# A minibinder against Alkaliphilus formiminotransferase-cyclodeaminase

The target was formiminotransferase-cyclodeaminase from Alkaliphilus, possibly a single domain of it. Its site was a helical surface where hydrophobic side chains lay among charged and polar ones.

Target sequence: MKIADKSIDEFLEDIATKPCTPAGGCVAALCAASSSALMEMVARHTLRNKEASSEVVDFMEEVVHIAASTRKNFLAYMDKDTEAYMKVIDAKDQEGPMEEYHKDSVRVPFEMAREIFRMIDLIRKTTQDGSEILVTDGVAALLMAKVTLNTLVYHIKFNLNYVKDKKFAEHILAQLSLMADEKMPF

Starting binder, 64 residues: MYTKKEKRKMLDEAMENINKANDNAYNALMKDPDATDDDIKAAVDNFKQAVDEKKELAAKLAAQ

Folding the sequences together gives this model.
Amino acid sequence: MKIADKSIDEFLEDIATKPCTPAGGCVAALCAASSSALMEMVARHTLRNKEASSEVVDFMEEVVHIAASTRKNFLAYMDKDTEAYMKVIDAKDQEGPMEEYHKDSVRVPFEMAREIFRMIDLIRKTTQDGSEILVTDGVAALLMAKVTLNTLVYHIKFNLNYVKDKKFAEHILAQLSLMADEKMPF
Amino acid sequence: MYTKKEKRKMLDEAMENINKANDNAYNALMKDPDATDDDIKAAVDNFKQAVDEKKELAAKLAAQ
């Protein structure tokens, strides 16, 4: 059963009361999906304006397609994050590929962070060119995406403590530092 | 002098170059089993260069 098939109320109760999963990574994924949904809403509303230029129409049609795919990817991330965590838990008493499981616990949120990084600029442009009536929804989408990216950076750095491969960790951190604008206080 | 529309288009193209360089670094690190540490470092350096080029462009355009 996919985590996204749960009711919102059931999901939040599971977050609050269950000892292991779902956890903060799933909440971040839902926040990212919600941000993408708000961007999609702004784009779709803008397409209803018959006076919009052909350039704006083409851009907003592209945003709709990207945002719809992206919100589905973020929902799928909820299960990917849980699966990566469970591999670590299930292998605790084994000598097998623990290092690879720890690296996967980094790779999954790193892939999501890359998608959010690309989405932030897209949200900004969508809000700038989009329907003025929905500017507050566009700004909300932008803020949620930035907070989610920062949450994932923290999560990745924490999981890197379990990775012995220092070159892998160094490369991850180098790329993360270029994606995150850390001027916002936490 | 560039118009507001032209400045925006130039910054959009610089951002697309950043996204492409980010993808290349990601793929070298995550998807290429034959990539050496030097290969990955070069890809990340290219990503840094794309970021720096956009910053330079933004500063130049803001000075107009």

Binder helix 1 ran along target Phe110, Arg114, Phe117 and Arg118, while helix 2 met His171, Ala174 and Leu178. Both reached target Gln175. All structures and effects on binding here came from computation, not experiment. Each trial made one replacement in the parent sequence, the best design up to that point.

## Around target Gln175 and Phe110

Trial 1 made Val44Phe in helix 2, where the valine rested against target Ala174. Predicted binding was weaker. The variant could not be placed reliably, perhaps because the ring was too bulky.

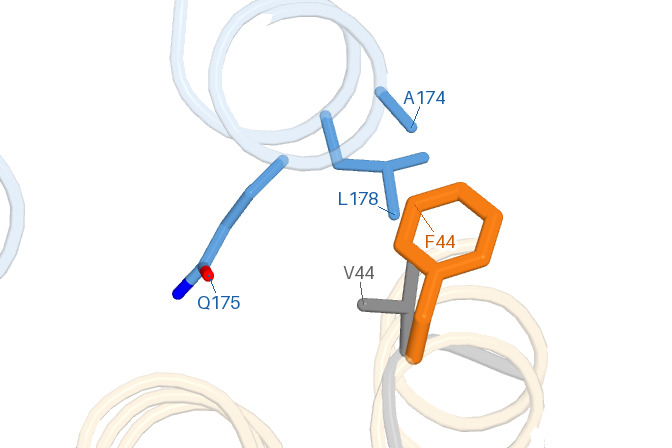
Val44Phe, with the old side chain gray, the new one orange, and target Ala174, Gln175 and Leu178 blue. Throughout, dashed lines are the polar contacts of just the one model drawn; a bond that most other predictions lack is treated as absent in the text.

In trial 2, Ala25Leu changed a helix 1 alanine that grazed target Gln175. Predicted affinity was much lower. No dependable complex emerged, suggesting little room for a larger side chain.

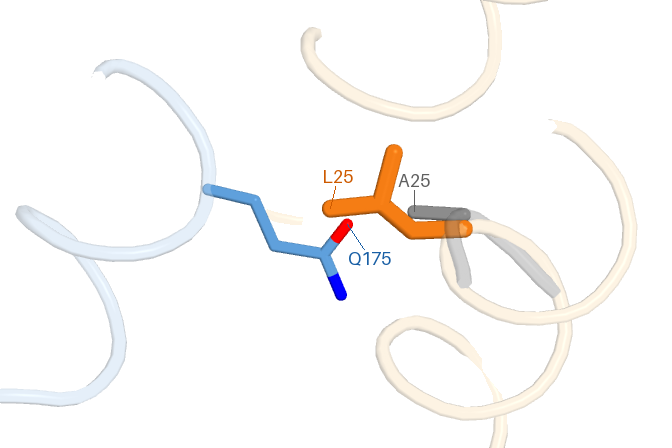
Ala25Leu, overlaid on the parent's pose, beside target Gln175.

Trial 3, Tyr26Phe, removed the hydroxyl from a helix 1 ring lying against target Phe110, Glu111 and Arg114. Predicted binding was much stronger, and the variant became the parent sequence. The ring kept those neighbors, while binder Glu16 gained a salt bridge to target Arg118 and binder Asn22 met target Phe117. The binder may have settled a little differently, but the ring's own contacts did not explain the gain.

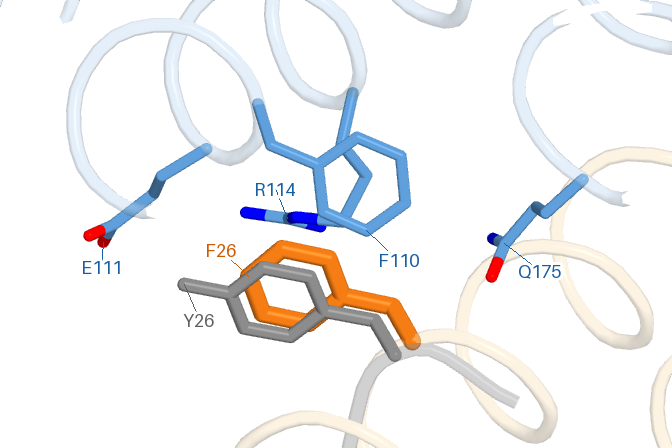
Tyr26Phe among target Phe110, Glu111, Arg114 and Gln175.

Trial 4 tested Asn22Met in helix 1. The asparagine touched target Phe117 and Met179 and hydrogen-bonded to Gln175 through both side chain and backbone. Predicted affinity was lower. Methionine kept the packing and reached target Arg114, but lost the bonds to Gln175, which engaged the backbone of binder Ala25 instead. Extra packing apparently did not compensate for the missing amide.

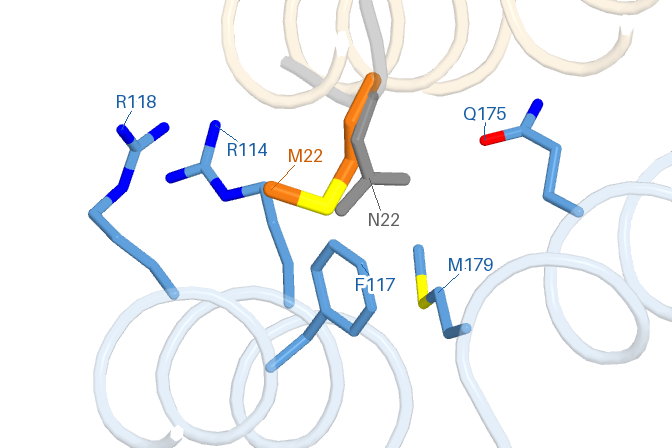
Asn22Met with target Arg114, Phe117, Arg118, Gln175 and Met179.

## Helix 2 at target His171

In trial 5, Ile40Ser replaced an isoleucine that leaned on target His171. Predicted binding was far weaker. The binder's placement became uncertain, probably because small, polar serine could not cover the histidine ring.

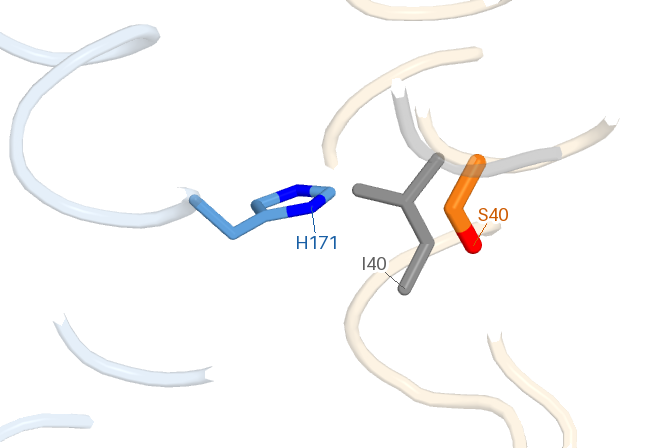
Ile40Ser next to target His171.

Trial 6 made Lys41Gln at the neighboring lysine, which only brushed target His171. The result was lower predicted affinity. Glutamine made equally light contact, but binder Asp37 lost its hydrogen bond to His171 and binder Glu16 its salt bridge to target Arg118, so the cost may have been indirect.

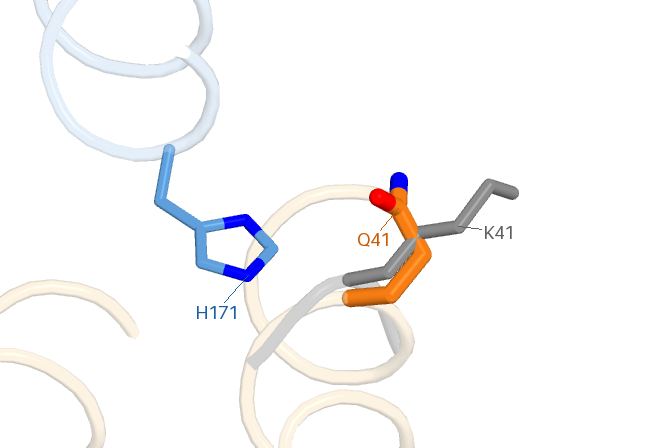
Lys41Gln near target His171.

## Helix 1 along target Arg114 to Asp121

Trial 7, Asn22His, returned to the asparagine that bonded to target Gln175 and touched Phe117 and Met179. Predicted binding was weaker. Like methionine, histidine lay against target Arg114, Phe117 and Met179 without hydrogen-bonding. Its ring, though polar, seemed unable to reproduce the amide's geometry.

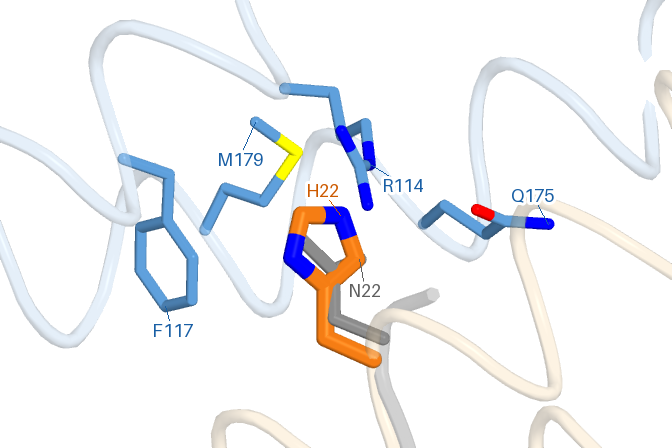
Asn22His with target Arg114, Phe117, Gln175 and Met179.

In trial 8, Asp23Phe replaced an aspartate that formed salt bridges with target Arg114 and Arg118. Predicted affinity was far lower. No reliable binding arrangement was found, plausibly because the arginines had lost a shared negative partner.

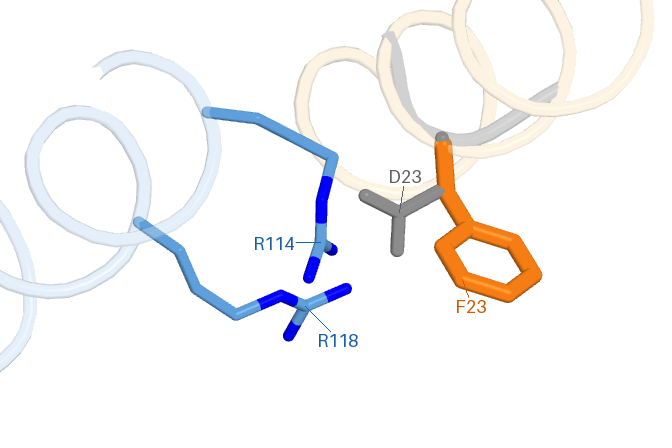
Asp23Phe, overlaid on the parent's pose, with target Arg114 and Arg118.

Trial 9, Asn22Ser, shortened the residue bonded to target Gln175. This gave much weaker predicted binding. The complex could not be modelled with confidence. Serine was probably too short to stand in for the amide, so the variants at this position together suggested that both length and hydrogen bonding mattered.

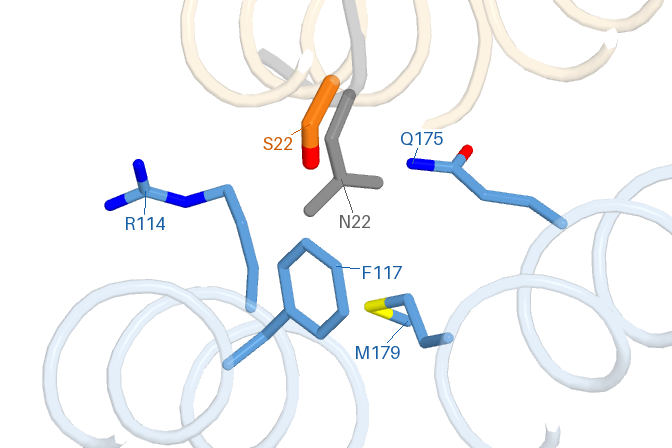
Asn22Ser, overlaid on the parent's pose, with target Arg114, Phe117, Gln175 and Met179.

Trial 10 made Met15Gln, where the methionine contacted target Phe117 and Asp121. Predicted affinity was higher, and the replacement joined Tyr26Phe in the parent sequence. Glutamine touched only Asp121. A polar amide may have suited that carboxylate's surroundings better, although no new hydrogen bond appeared.

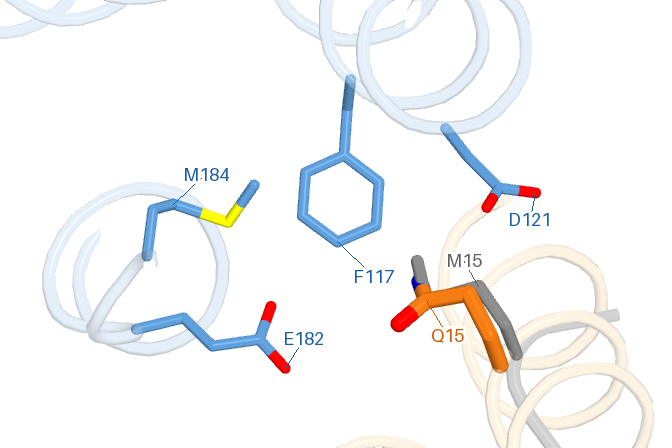
Met15Gln with target Phe117, Asp121, Glu182 and Met184.

## Both helices beside target Gln175

In trial 11, Ala25Gly removed the methyl group from the alanine that skimmed target Gln175. Predicted binding was far weaker. The model gave no trustworthy placement. Because glycine favors helices much less than alanine does, helix 1 may have loosened.

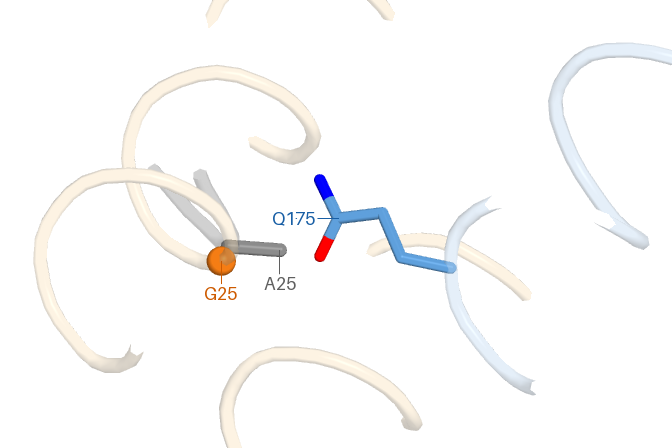
Ala25Gly beside target Gln175.

Trial 12 tested Phe26Ile. The phenylalanine lay against target Phe110, Glu111 and Arg114, and its backbone bonded to Gln175. Predicted affinity came out much lower. The binder had no well-defined position, suggesting that a shorter, branched side chain could not replace the broad face of an aromatic ring.

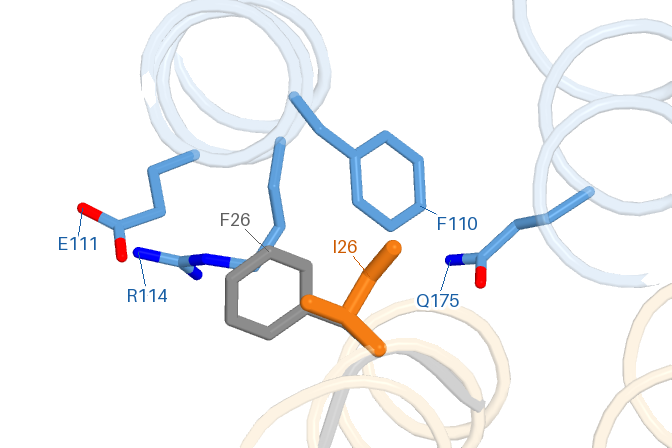
Phe26Ile, overlaid on the parent's pose, with target Phe110, Glu111, Arg114 and Gln175.

Trial 13, Phe47Tyr, added a hydroxyl to the helix 2 ring nestled among target Phe117, Gln175, Leu178 and Met179. Predicted binding was weaker. Tyrosine retained only Leu178, likely because its hydroxyl fitted poorly in this mostly hydrophobic patch.

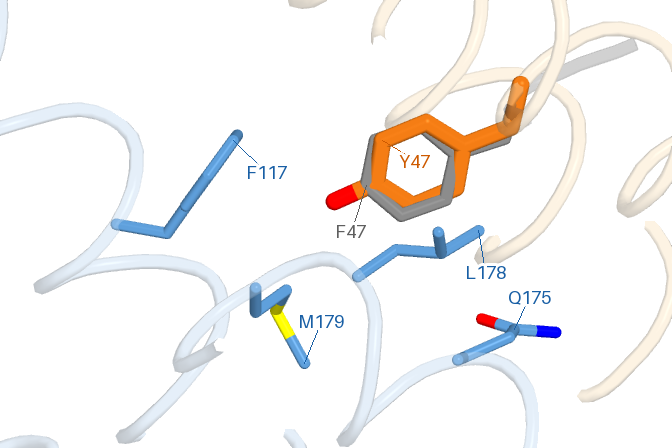
Phe47Tyr among target Phe117, Gln175, Leu178 and Met179.

In trial 14, Val44Asn changed the valine resting on target Ala174. Predicted affinity was higher, and the replacement was carried into the parent sequence. Asparagine touched and hydrogen-bonded to target Gln175, as did binder Ala25, which bonded through its backbone. Binder Asn22 switched its hydrogen bonding from Gln175 to target Arg114. This rearranged network apparently outweighed the loss of the salt bridge between binder Glu16 and target Arg118.

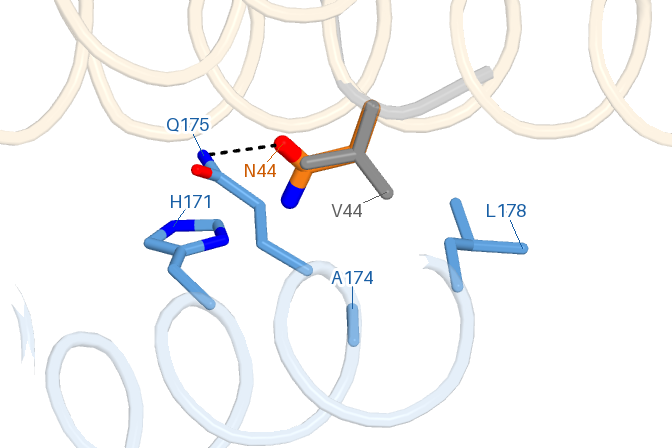
Val44Asn with target His171, Ala174, Gln175 and Leu178.

Trial 15 repeated Ala25Gly, now that the alanine sat against target Gln175 and bonded to it through the backbone. Predicted binding was again much weaker. No reliable complex resulted. Glycine has the same backbone bonding groups, so the lost methyl or added flexibility was the likelier cause.

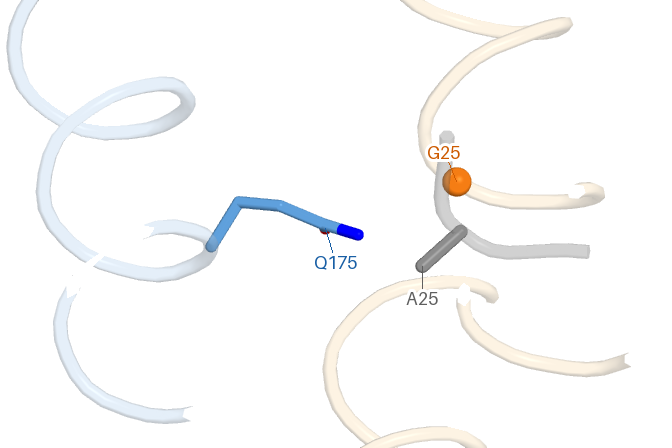
Ala25Gly next to target Gln175.

## The patches at target Phe110 and Phe117

Trial 16, Phe26Tyr, restored the hydroxyl on the ring contacting target Phe110, Glu111 and Arg114. Predicted affinity was essentially unchanged, and the parent sequence kept phenylalanine. Tyrosine had the same neighbors, binder Asp12 gained a salt bridge to target Lys125, and binder Lys54 no longer sat near the like-charged target Arg124. The large effect in trial 3 therefore seemed to depend on the surrounding sequence.

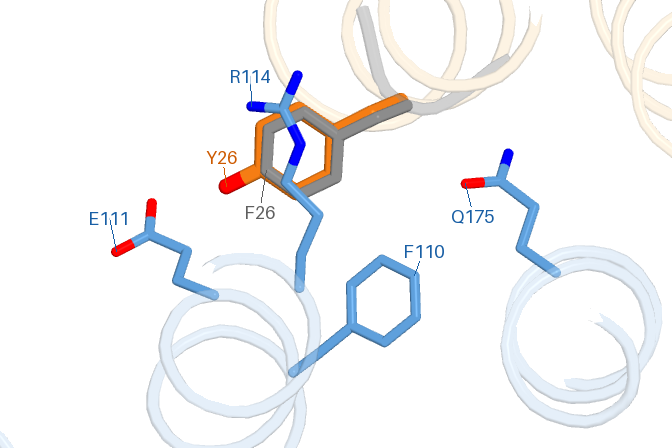
Phe26Tyr among target Phe110, Glu111, Arg114 and Gln175.

In trial 17, Phe47Lys replaced the ring held by target Phe117, Gln175, Leu178 and Met179. Predicted binding was far weaker. Lysine touched Leu178 and hydrogen-bonded to the backbone of Gln175, but lost Phe117 and Met179, and binder Asn22 lost its bond to target Arg114. As with tyrosine, a polar group seemed a poor exchange for hydrophobic packing.

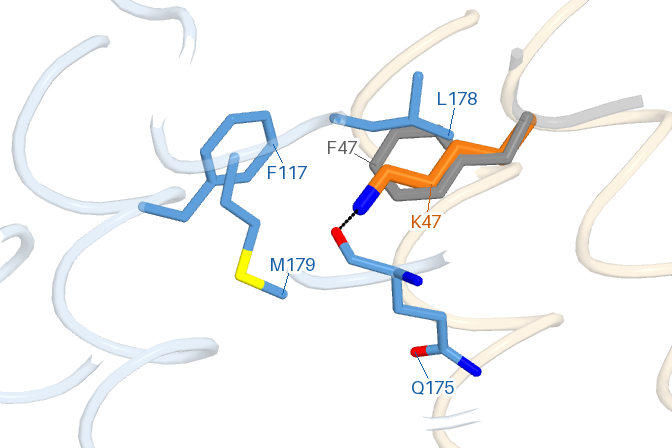
Phe47Lys with target Phe117, Gln175, Leu178 and Met179.

## The whole interface

The best design carried Met15Gln, Tyr26Phe and Val44Asn, and its predicted affinity was much higher than that of the starting binder.

Final sequence: MYTKKEKRKMLDEAQENINKANDNAFNALMKDPDATDDDIKAANDNFKQAVDEKKELAAKLAAQ

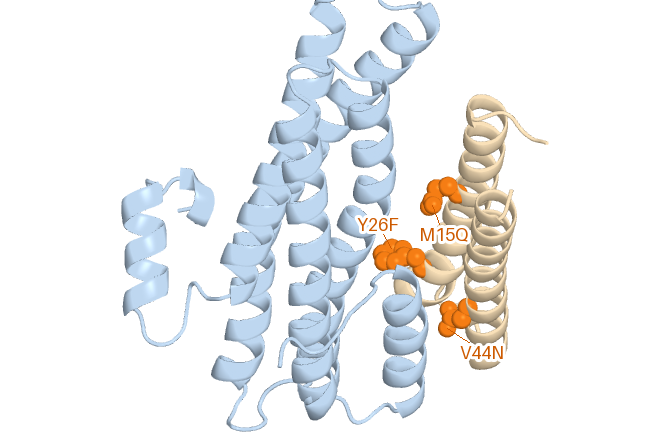
The final complex, with the target pale blue, the binder pale orange and the side chains that differ from the start as orange spheres.

The predictions favored aromatic rings at binder positions 26 and 47. Position 26, against target Phe110, Glu111 and Arg114, did best with phenylalanine early on but accepted tyrosine in the final background. Position 47, against target Phe117, Leu178 and Met179, preferred phenylalanine to either polar alternative. Isoleucine was favored at position 40 over target His171, and alanine at position 25, where both a larger residue and glycine were very costly.

Among polar binder residues, the predictions favored aspartate at position 23 facing target Arg114 and Arg118, asparagines at 22 and 44 within hydrogen-bonding reach of target Arg114 and Gln175, and glutamine at 15 beside target Asp121. Lysine was preferred to glutamine at 41 despite its light contact. The changes to avoid were added bulk at 22, 25 or 44, serine at 22 or 40, loss of the charge at 23 or the ring at 26, and polar groups at 47.